# Shaping a minibinder for a helix-turn-helix regulator

A tryptophan sits in a loop at the very end of the target, a bacterial helix-turn-helix transcriptional regulator (the sequence shown may be a single domain). It belongs to a mostly helical site that mixes aromatic, aliphatic and charged side chains.

Target: MPKEEILYDLAELFKVFGDSTRIKILWALDASEMCVCDIAALLNMSQSAISHQLRVLKQAKLVKNRKEGKVVYYSLDDDHVRQIFDQGLAHIYEGW

Starting minibinder, 92 residues: HSRAERMRVLEESRAYLTLLRELLDIDLKIFGYGQKRLRELVAEADELIRRVDEALAIESAKEQERAIEEILKDMKAHAEAFMEGTAEAKNQ

The predicted pose of the binder on its target:
Amino acid sequence: MPKEEILYDLAELFKVFGDSTRIKILWALDASEMCVCDIAALLNMSQSAISHQLRVLKQAKLVKNRKEGKVVYYSLDDDHVRQIFDQGLAHIYEGW
Amino acid sequence: HSRAERMRVLEESRAYLTLLRELLDIDLKIFGYGQKRLRELVAEADELIRRVDEALAIESAKEQERAIEEILKDMKAHAEAFMEGTAEAKNQ
């Protein structure tokens, strides 16, 4: 049934959010569109580590890219990513 | 609440504040250290972390619960300010 497949996809999406490095990448991309080198410098990580994480995020449809000349820029896939982030934070502190 | 539960709440509070602190650092690097509002949010997070660390050392159950109540109240206010302040920085 498509229902069970959708629930599995939803669970996998939240697992992607359950990583602090990916959270920081999403937070940075919410503030500004960036290439891999900019994200790597911002987070003080290697470009290969960031590129790997961006592949995971893109496969989960949380980020998208565009090419401008020779540079590939990443951004959040849509406004829902920030909304999920904000609701998660709100839920955590309201439970206190 | 048991001591184990009080300690768990404080540890979770510390982890939450540490995450917010790190996200604010990212925003300061992107928007610049001239963002007074963001710097104030960092200072507030650091103060709350200090209060959590002090509360972890409190031996009296009654005193520790009182400290936890005050910390959580101030964390809620800080979280609301965090969401407003980071959104405002993005829109500039």

All structures and binding outcomes here are computed predictions, with nothing measured experimentally.

At the start, binder helix 1 meets target Lys24, Trp27 and Leu42, while helix 3 meets target Trp27, Tyr93 and the terminal Trp96. Each step mutates the working design, the best binder so far, and is compared with it.

## Step 1

Problem: What does reversing a loop charge, Glu59 to Lys, do?

Solution: Predicted affinity is about the same, and the working design stays. Neither side chain makes steady contact with the target, which probably explains why the charge matters little.

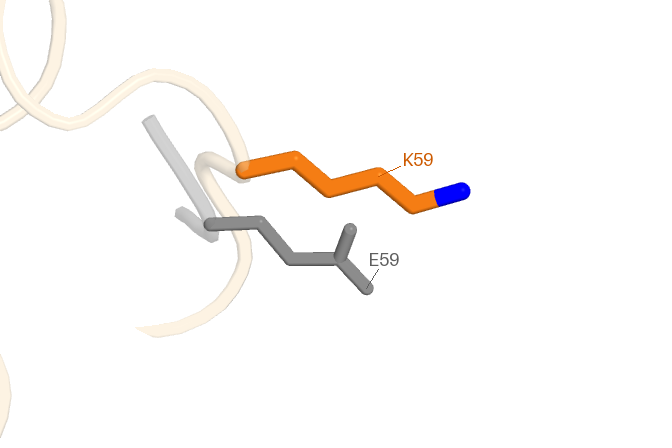
Glu59 to Lys, with the old side chain gray and the new orange; target residues, blue in close-ups, are too distant to appear here. The close-ups each come from a single predicted structure, whose polar contacts are dashed; only those that persist from model to model count as bonds in the text.

## Step 2

Problem: How do Glu5 to Arg in helix 1 and Lys73 to Glu, Ala79 to Leu and Met83 to Phe in helix 3 fare together?

Solution: The predicted effect is positive, and all four enter the working design. The binder shifts. Positions 5 and 73, previously without steady partners, now hydrogen-bond to target Gly95 and Tyr93 respectively. Leu79 trades target Tyr93 for Phe85 and Asp86, while Phe83 trades target Asp86 and Tyr93 for Trp27, Arg82 and Phe85. Larger nonpolar side chains plausibly suit this aromatic patch, though no single mutation can be credited.

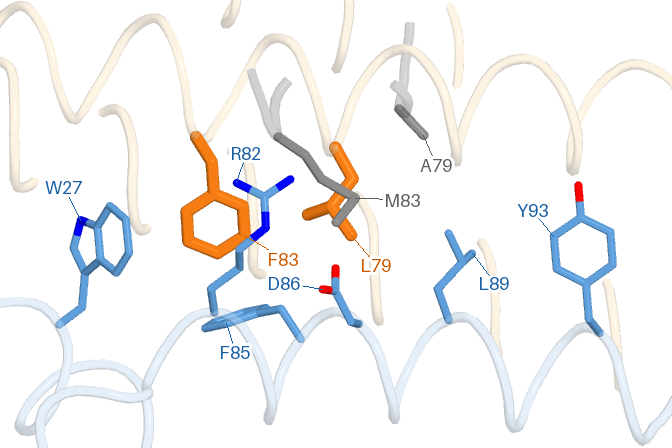
Met83 to Phe and Ala79 to Leu, with target Trp27, Arg82, Phe85, Asp86 and Tyr93.

## Step 3

Problem: What follows from Leu19 to Ile in helix 1?

Solution: A large predicted loss, so Leu19 stays. Leucine rests against target Ile23 and Phe85, whereas isoleucine finds no steady partner. The binder shifts, and its Leu23 loses target Lys24 and Phe85. Since the two side chains are isomers, shape seems to matter here.

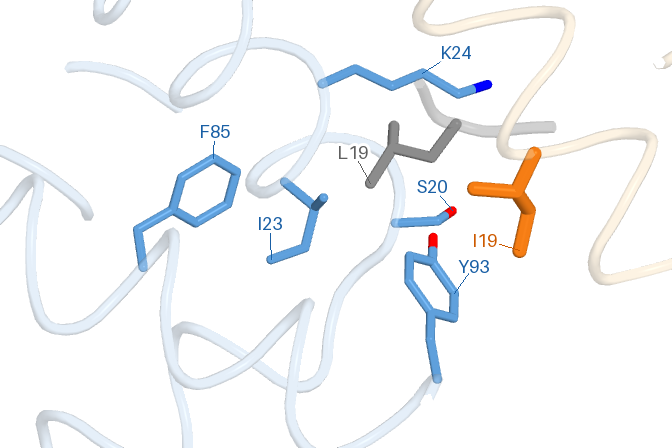
Leu19 to Ile, with target Ser20, Ile23, Lys24 and Phe85.

## Step 4

Problem: How does Leu72 to Gln in helix 3 affect the design?

Solution: Predicted affinity is much lower, and leucine is retained. Glutamine keeps the backbone hydrogen bond to target Tyr93 but loses leucine's packing against Tyr93 and Trp96, and the binder moves. A polar amide is probably a poor partner for these rings.

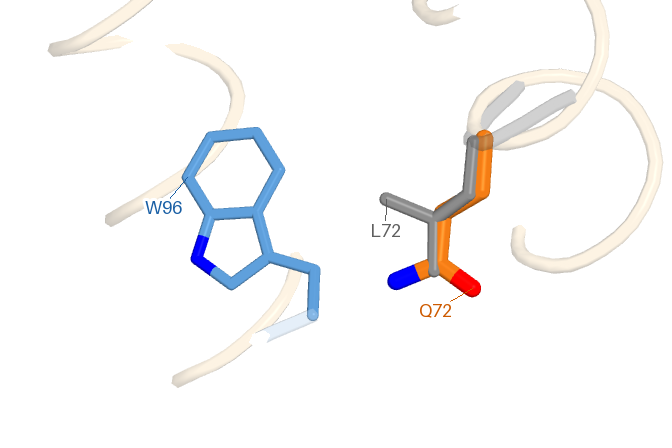
Leu72 to Gln near target Trp96, with the old binder overlaid on the new pose.

## Step 5

Problem: What comes of Leu20 to Thr and Glu22 to Phe in helix 1, with Phe82 to Leu and Lys90 to Arg in helix 3?

Solution: The predicted effect is strongly negative, and the set is dropped. Previously, Leu20 touched target Phe85, Phe82 touched target Trp27, and Glu22 and Lys90 formed salt bridges with target Lys24 and Asp30. The variant cannot be placed reliably, so its contacts offer no explanation.

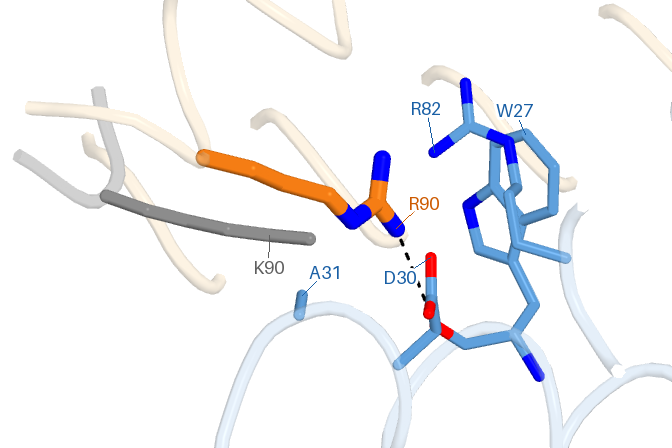
Lys90 to Arg, with target Trp27, Asp30, Ala31 and Arg82.

## Step 6

Problem: What does lengthening a helix 1 side chain, Val9 to Met, do?

Solution: Predicted affinity is lower, so Val9 remains. Valine lies against target Gly95 and Trp96; methionine keeps Trp96 but exchanges Gly95 for Ile92. A compact side chain may fit the target's chain end better.

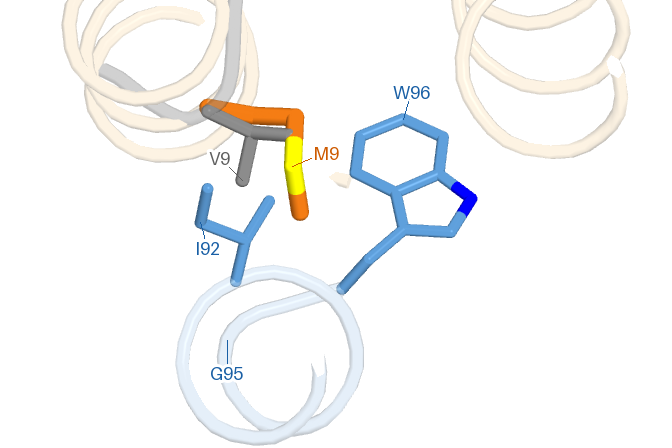
Val9 to Met, with target Ile92, Gly95 and Trp96.

## Step 7

Problem: How do Arg6 to Glu, Ala15 to Leu and Leu23 to Phe in helix 1 combine with Ile68 to Glu in helix 3?

Solution: They give a large predicted loss and are discarded. Arg6 and Ile68 both touched target Trp96, and neither glutamate does in the shifted pose. Phe23 keeps target Trp27 and Phe85 but swaps Lys24 for Ile23, while position 15 still has no steady partner. Uncovering target Trp96 may contribute, though the mutations cannot be separated.

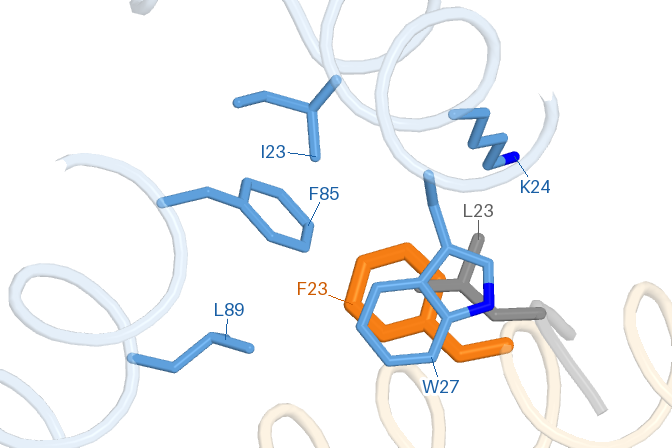
Leu23 to Phe, with target Ile23, Lys24, Trp27 and Phe85.

## Step 8

Problem: What happens when Phe82 to Tyr adds a hydroxyl in helix 3?

Solution: The predicted effect is neutral, and Phe82 stays. Either ring lies against target Trp27, suggesting room for the hydroxyl. Contacts gained and lost elsewhere apparently balance out.

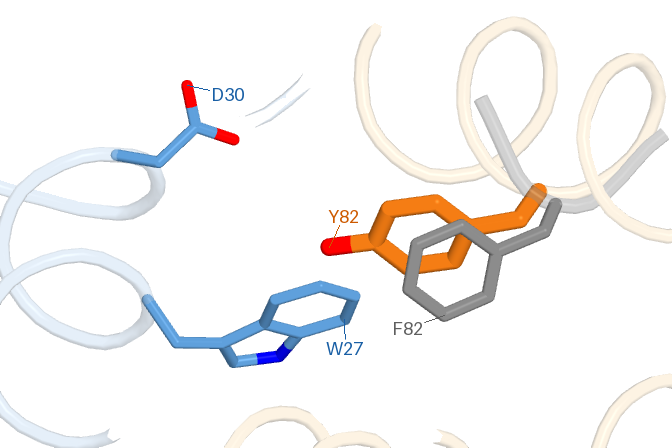
Phe82 to Tyr, with target Trp27 and Asp30.

## Step 9

Problem: What about its neighbor, with Phe83 to Lys?

Solution: The predicted effect is negative, so Phe83 is kept. Its ring contacts target Trp27, Arg82 and Phe85, whereas lysine only grazes Arg82 and Asp86. Lost aromatic packing is a likely cause, perhaps compounded by a positive charge near the target's arginine.

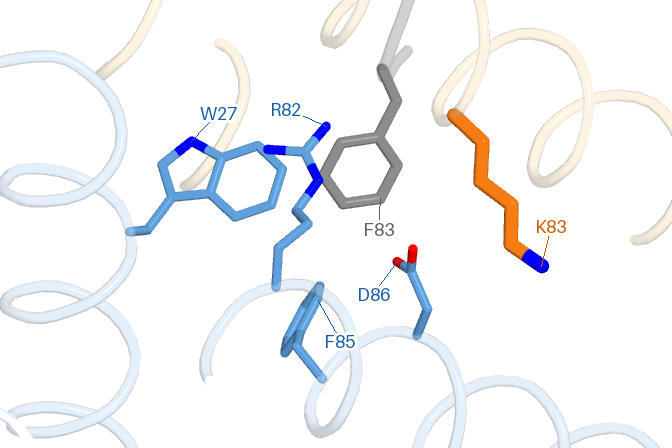
Phe83 to Lys, with target Trp27, Arg82, Phe85 and Asp86.

## Step 10

Problem: What results from Arg5 to Lys, Arg6 to Pro and Glu12 to Arg in helix 1, plus Glu73 to Lys in helix 3?

Solution: Predicted affinity is far lower, and none is adopted. The binder shifts, and positions 5, 6 and 73 let go of target Gly95, Trp96 and Tyr93 respectively. Position 12 moves from target Ile92 to Trp96. A looser hold on this end of the target may be responsible, and proline may also disturb the helix.

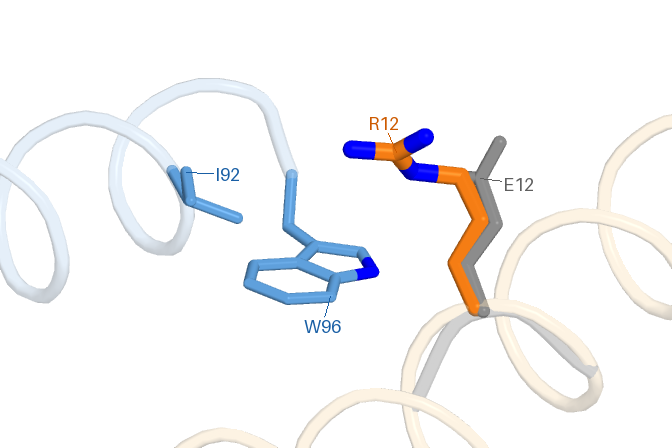
Glu12 to Arg near target Ile92 and Trp96, with the old binder overlaid on the new pose.

## Step 11

Problem: How does shortening a helix 3 side chain, Lys76 to Ala, turn out?

Solution: It is a predicted loss, and Lys76 remains. Lysine only brushes target Leu89 and Tyr93, and alanine still brushes Tyr93. Such faint contacts do not explain the result.

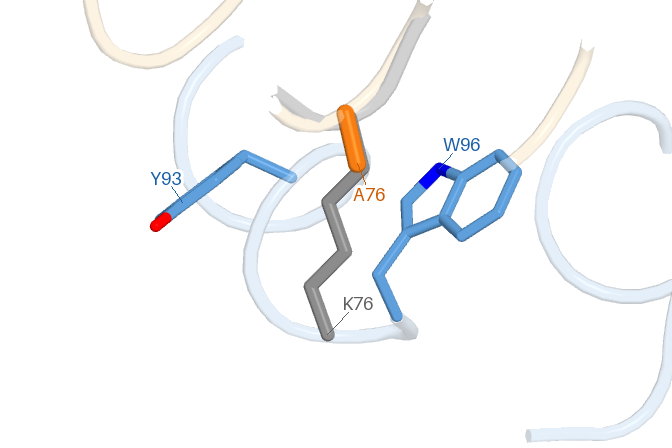
Lys76 to Ala near target Tyr93 and Trp96, with the old binder overlaid on the new pose.

## Step 12

Problem: What do Glu12 to Ile, Tyr16 to His and Ile26 to Leu in helix 1 do alongside Glu69 to Asp in helix 3?

Solution: The predicted loss is large, and the working design stands. Tyr16 had nestled among target Phe85, Gly88, Leu89 and Ile92, hydrogen-bonding to the Phe85 backbone. Ile26 had spanned target Lys24, Trp27, Ala28, Leu42 and Leu43, while Glu12 and Glu69 touched target Ile92 and Trp96. Reshaping two well-surrounded side chains may be costly, but the variant has no dependable pose to confirm this.

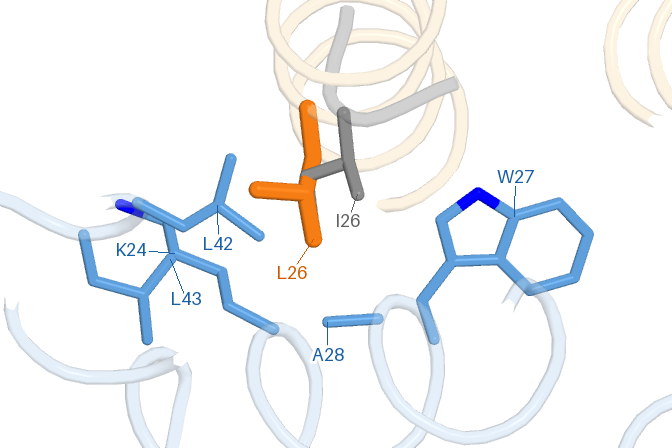
Ile26 to Leu, with target Lys24, Trp27, Ala28, Leu42 and Leu43.

## Step 13

Problem: What follows from Asp27 to Ser in helix 1?

Solution: A predicted gain, and Ser27 joins the working design. Aspartate both pressed against target Trp27 and hydrogen-bonded to it; serine keeps just the bond. Binder Leu19 gains target Phe14, while Ile26 loses target Ala28. A small neutral partner may serve the tryptophan without the cost of holding a charge against a nonpolar surface.

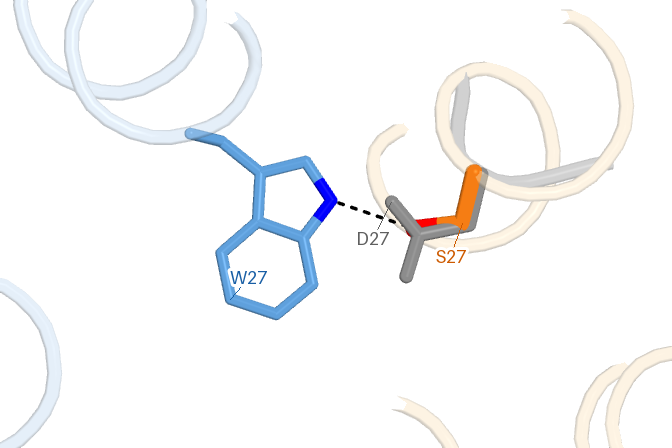
Binder Asp27 to Ser, with target Trp27.

## Step 14

Problem: How does Glu22 to Pro in helix 1 fare?

Solution: Predicted affinity is much lower, so Glu22 stays. Glutamate lies against target Lys24 and forms a salt bridge with it, while proline has no steady contact. Proline also lacks the backbone hydrogen that a helix uses, so both the lost charge pair and helix strain could contribute.

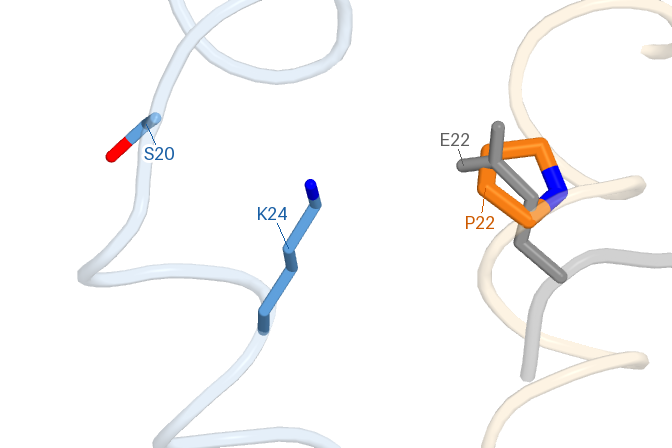
Glu22 to Pro, with target Ser20 and Lys24.

## Step 15

Problem: What comes of Ser13 to Met, Tyr16 to Val and Glu22 to Trp in helix 1, with Ile68 to Lys in helix 3?

Solution: The predicted effect is strongly negative, and all are dropped. The variant's placement is uncertain. Ser13 had only skimmed target Ile92, but the set also removes Tyr16's ring and hydroxyl from target Phe85, Glu22's charge from target Lys24, and Ile68's nonpolar surface from target Trp96. Any of these could matter.

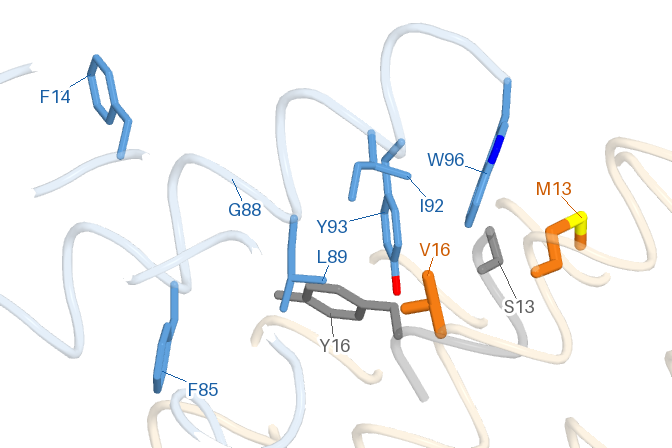
Tyr16 to Val and Ser13 to Met, with target Phe14, Phe85, Gly88, Leu89 and Ile92.

## Step 16

Problem: How do Arg6 to Lys and Ile30 to Arg in helix 1 combine with Lys76 to Ser and Glu80 to Phe in helix 3?

Solution: Predicted affinity falls sharply, and none is kept. Ile30 had rested on target Ala31, Met34 and Leu42, a nonpolar patch that may not suit arginine. Arg6 and Lys76 had touched target Trp96 and Leu89, and Glu80 had formed a salt bridge with target Arg82. With no trustworthy new pose, the cause stays open.

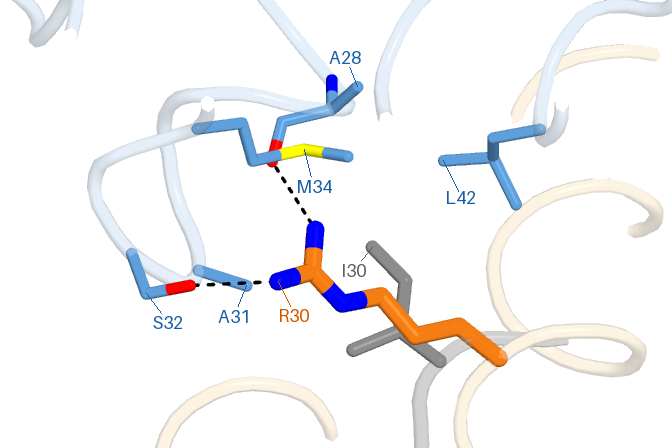
Ile30 to Arg, with target Ala28, Ala31, Met34 and Leu42.

## Step 17

Problem: What does His1 to Tyr do in the binder's opening loop?

Solution: Predicted affinity is essentially unchanged, and His1 stays. Both rings lean on target Trp96, so they appear interchangeable here.

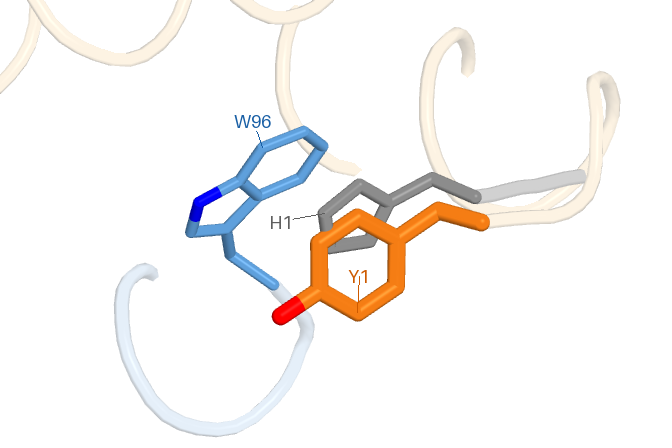
His1 to Tyr, with target Trp96.

## Step 18

Problem: What results from Leu23 to Phe, Ile26 to Val and Phe31 to Ile in helix 1, plus Leu79 to Ile in helix 3?

Solution: A large predicted loss leaves the working design unchanged. Leu23 and Ile26 had shared target Lys24 and Trp27, Phe31 had touched target Ala31, and Leu79 had met target Phe85. Every replacement is nonpolar, yet no reliable pose emerges. Size and branching probably matter, though the position responsible is unknown.

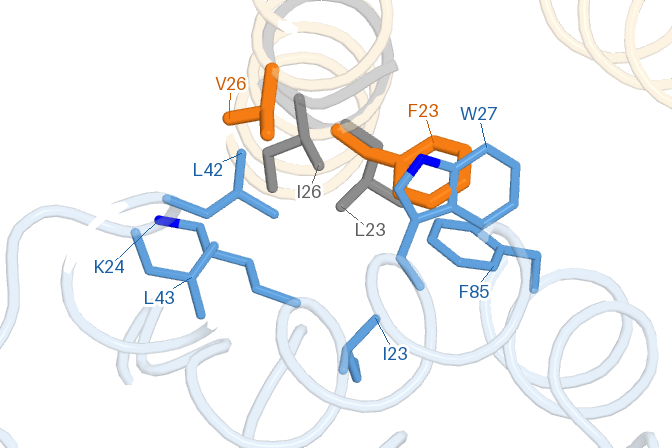
Ile26 to Val and Leu23 to Phe near target Lys24, Trp27, Leu42 and Phe85, with the variant overlaid on the earlier pose.

## The resulting design

The best design comes from step 13 and carries Glu5 to Arg, Asp27 to Ser, Lys73 to Glu, Ala79 to Leu and Met83 to Phe. It shows a large predicted gain over the start, and its interface is modelled with confidence.

Final sequence: HSRARRMRVLEESRAYLTLLRELLDISLKIFGYGQKRLRELVAEADELIRRVDEALAIESAKEQERAIEEILEDMKAHLEAFFEGTAEAKNQ

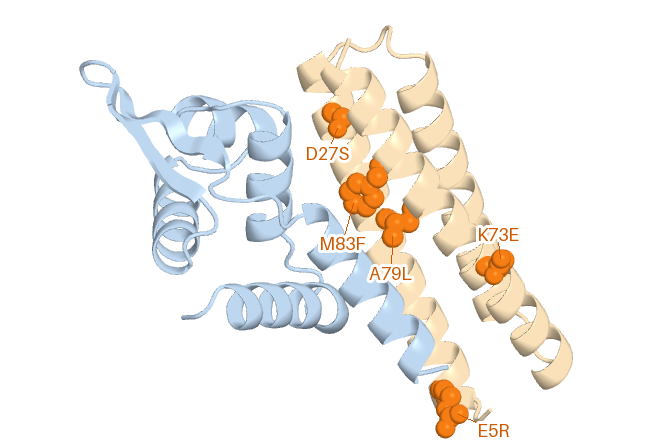
The final complex, with the target pale blue, the binder pale orange and side chains that differ from the start as orange spheres.

## What this target wants

The predictions favor closely fitted nonpolar side chains around target Trp27 and Phe85, and around target Tyr93 and Trp96. Single mutations give the clearest evidence: the binder does better with leucine than isoleucine at 19, leucine than glutamine at 72, phenylalanine than lysine at 83, and valine than methionine at 9. Binder Tyr16, Leu23, Ile26, Ile30, Ile68 and Leu79 also supply aromatic or aliphatic packing, but their importance is inferred from contacts and grouped mutations.

Among polar positions, the predictions favor a small neutral hydrogen-bond partner at 27 for target Trp27, and keeping Glu22 opposite target Lys24. Binder Lys76 is preferred to alanine for unclear reasons. Positions 1 and 82 tolerate tyrosine, and loop position 59 tolerates a charge reversal.

The predictions argue against proline within helix 1, polar or charged replacements for the nonpolar side chains that cover the target's rings, and assuming that one hydrophobic shape can stand in for another.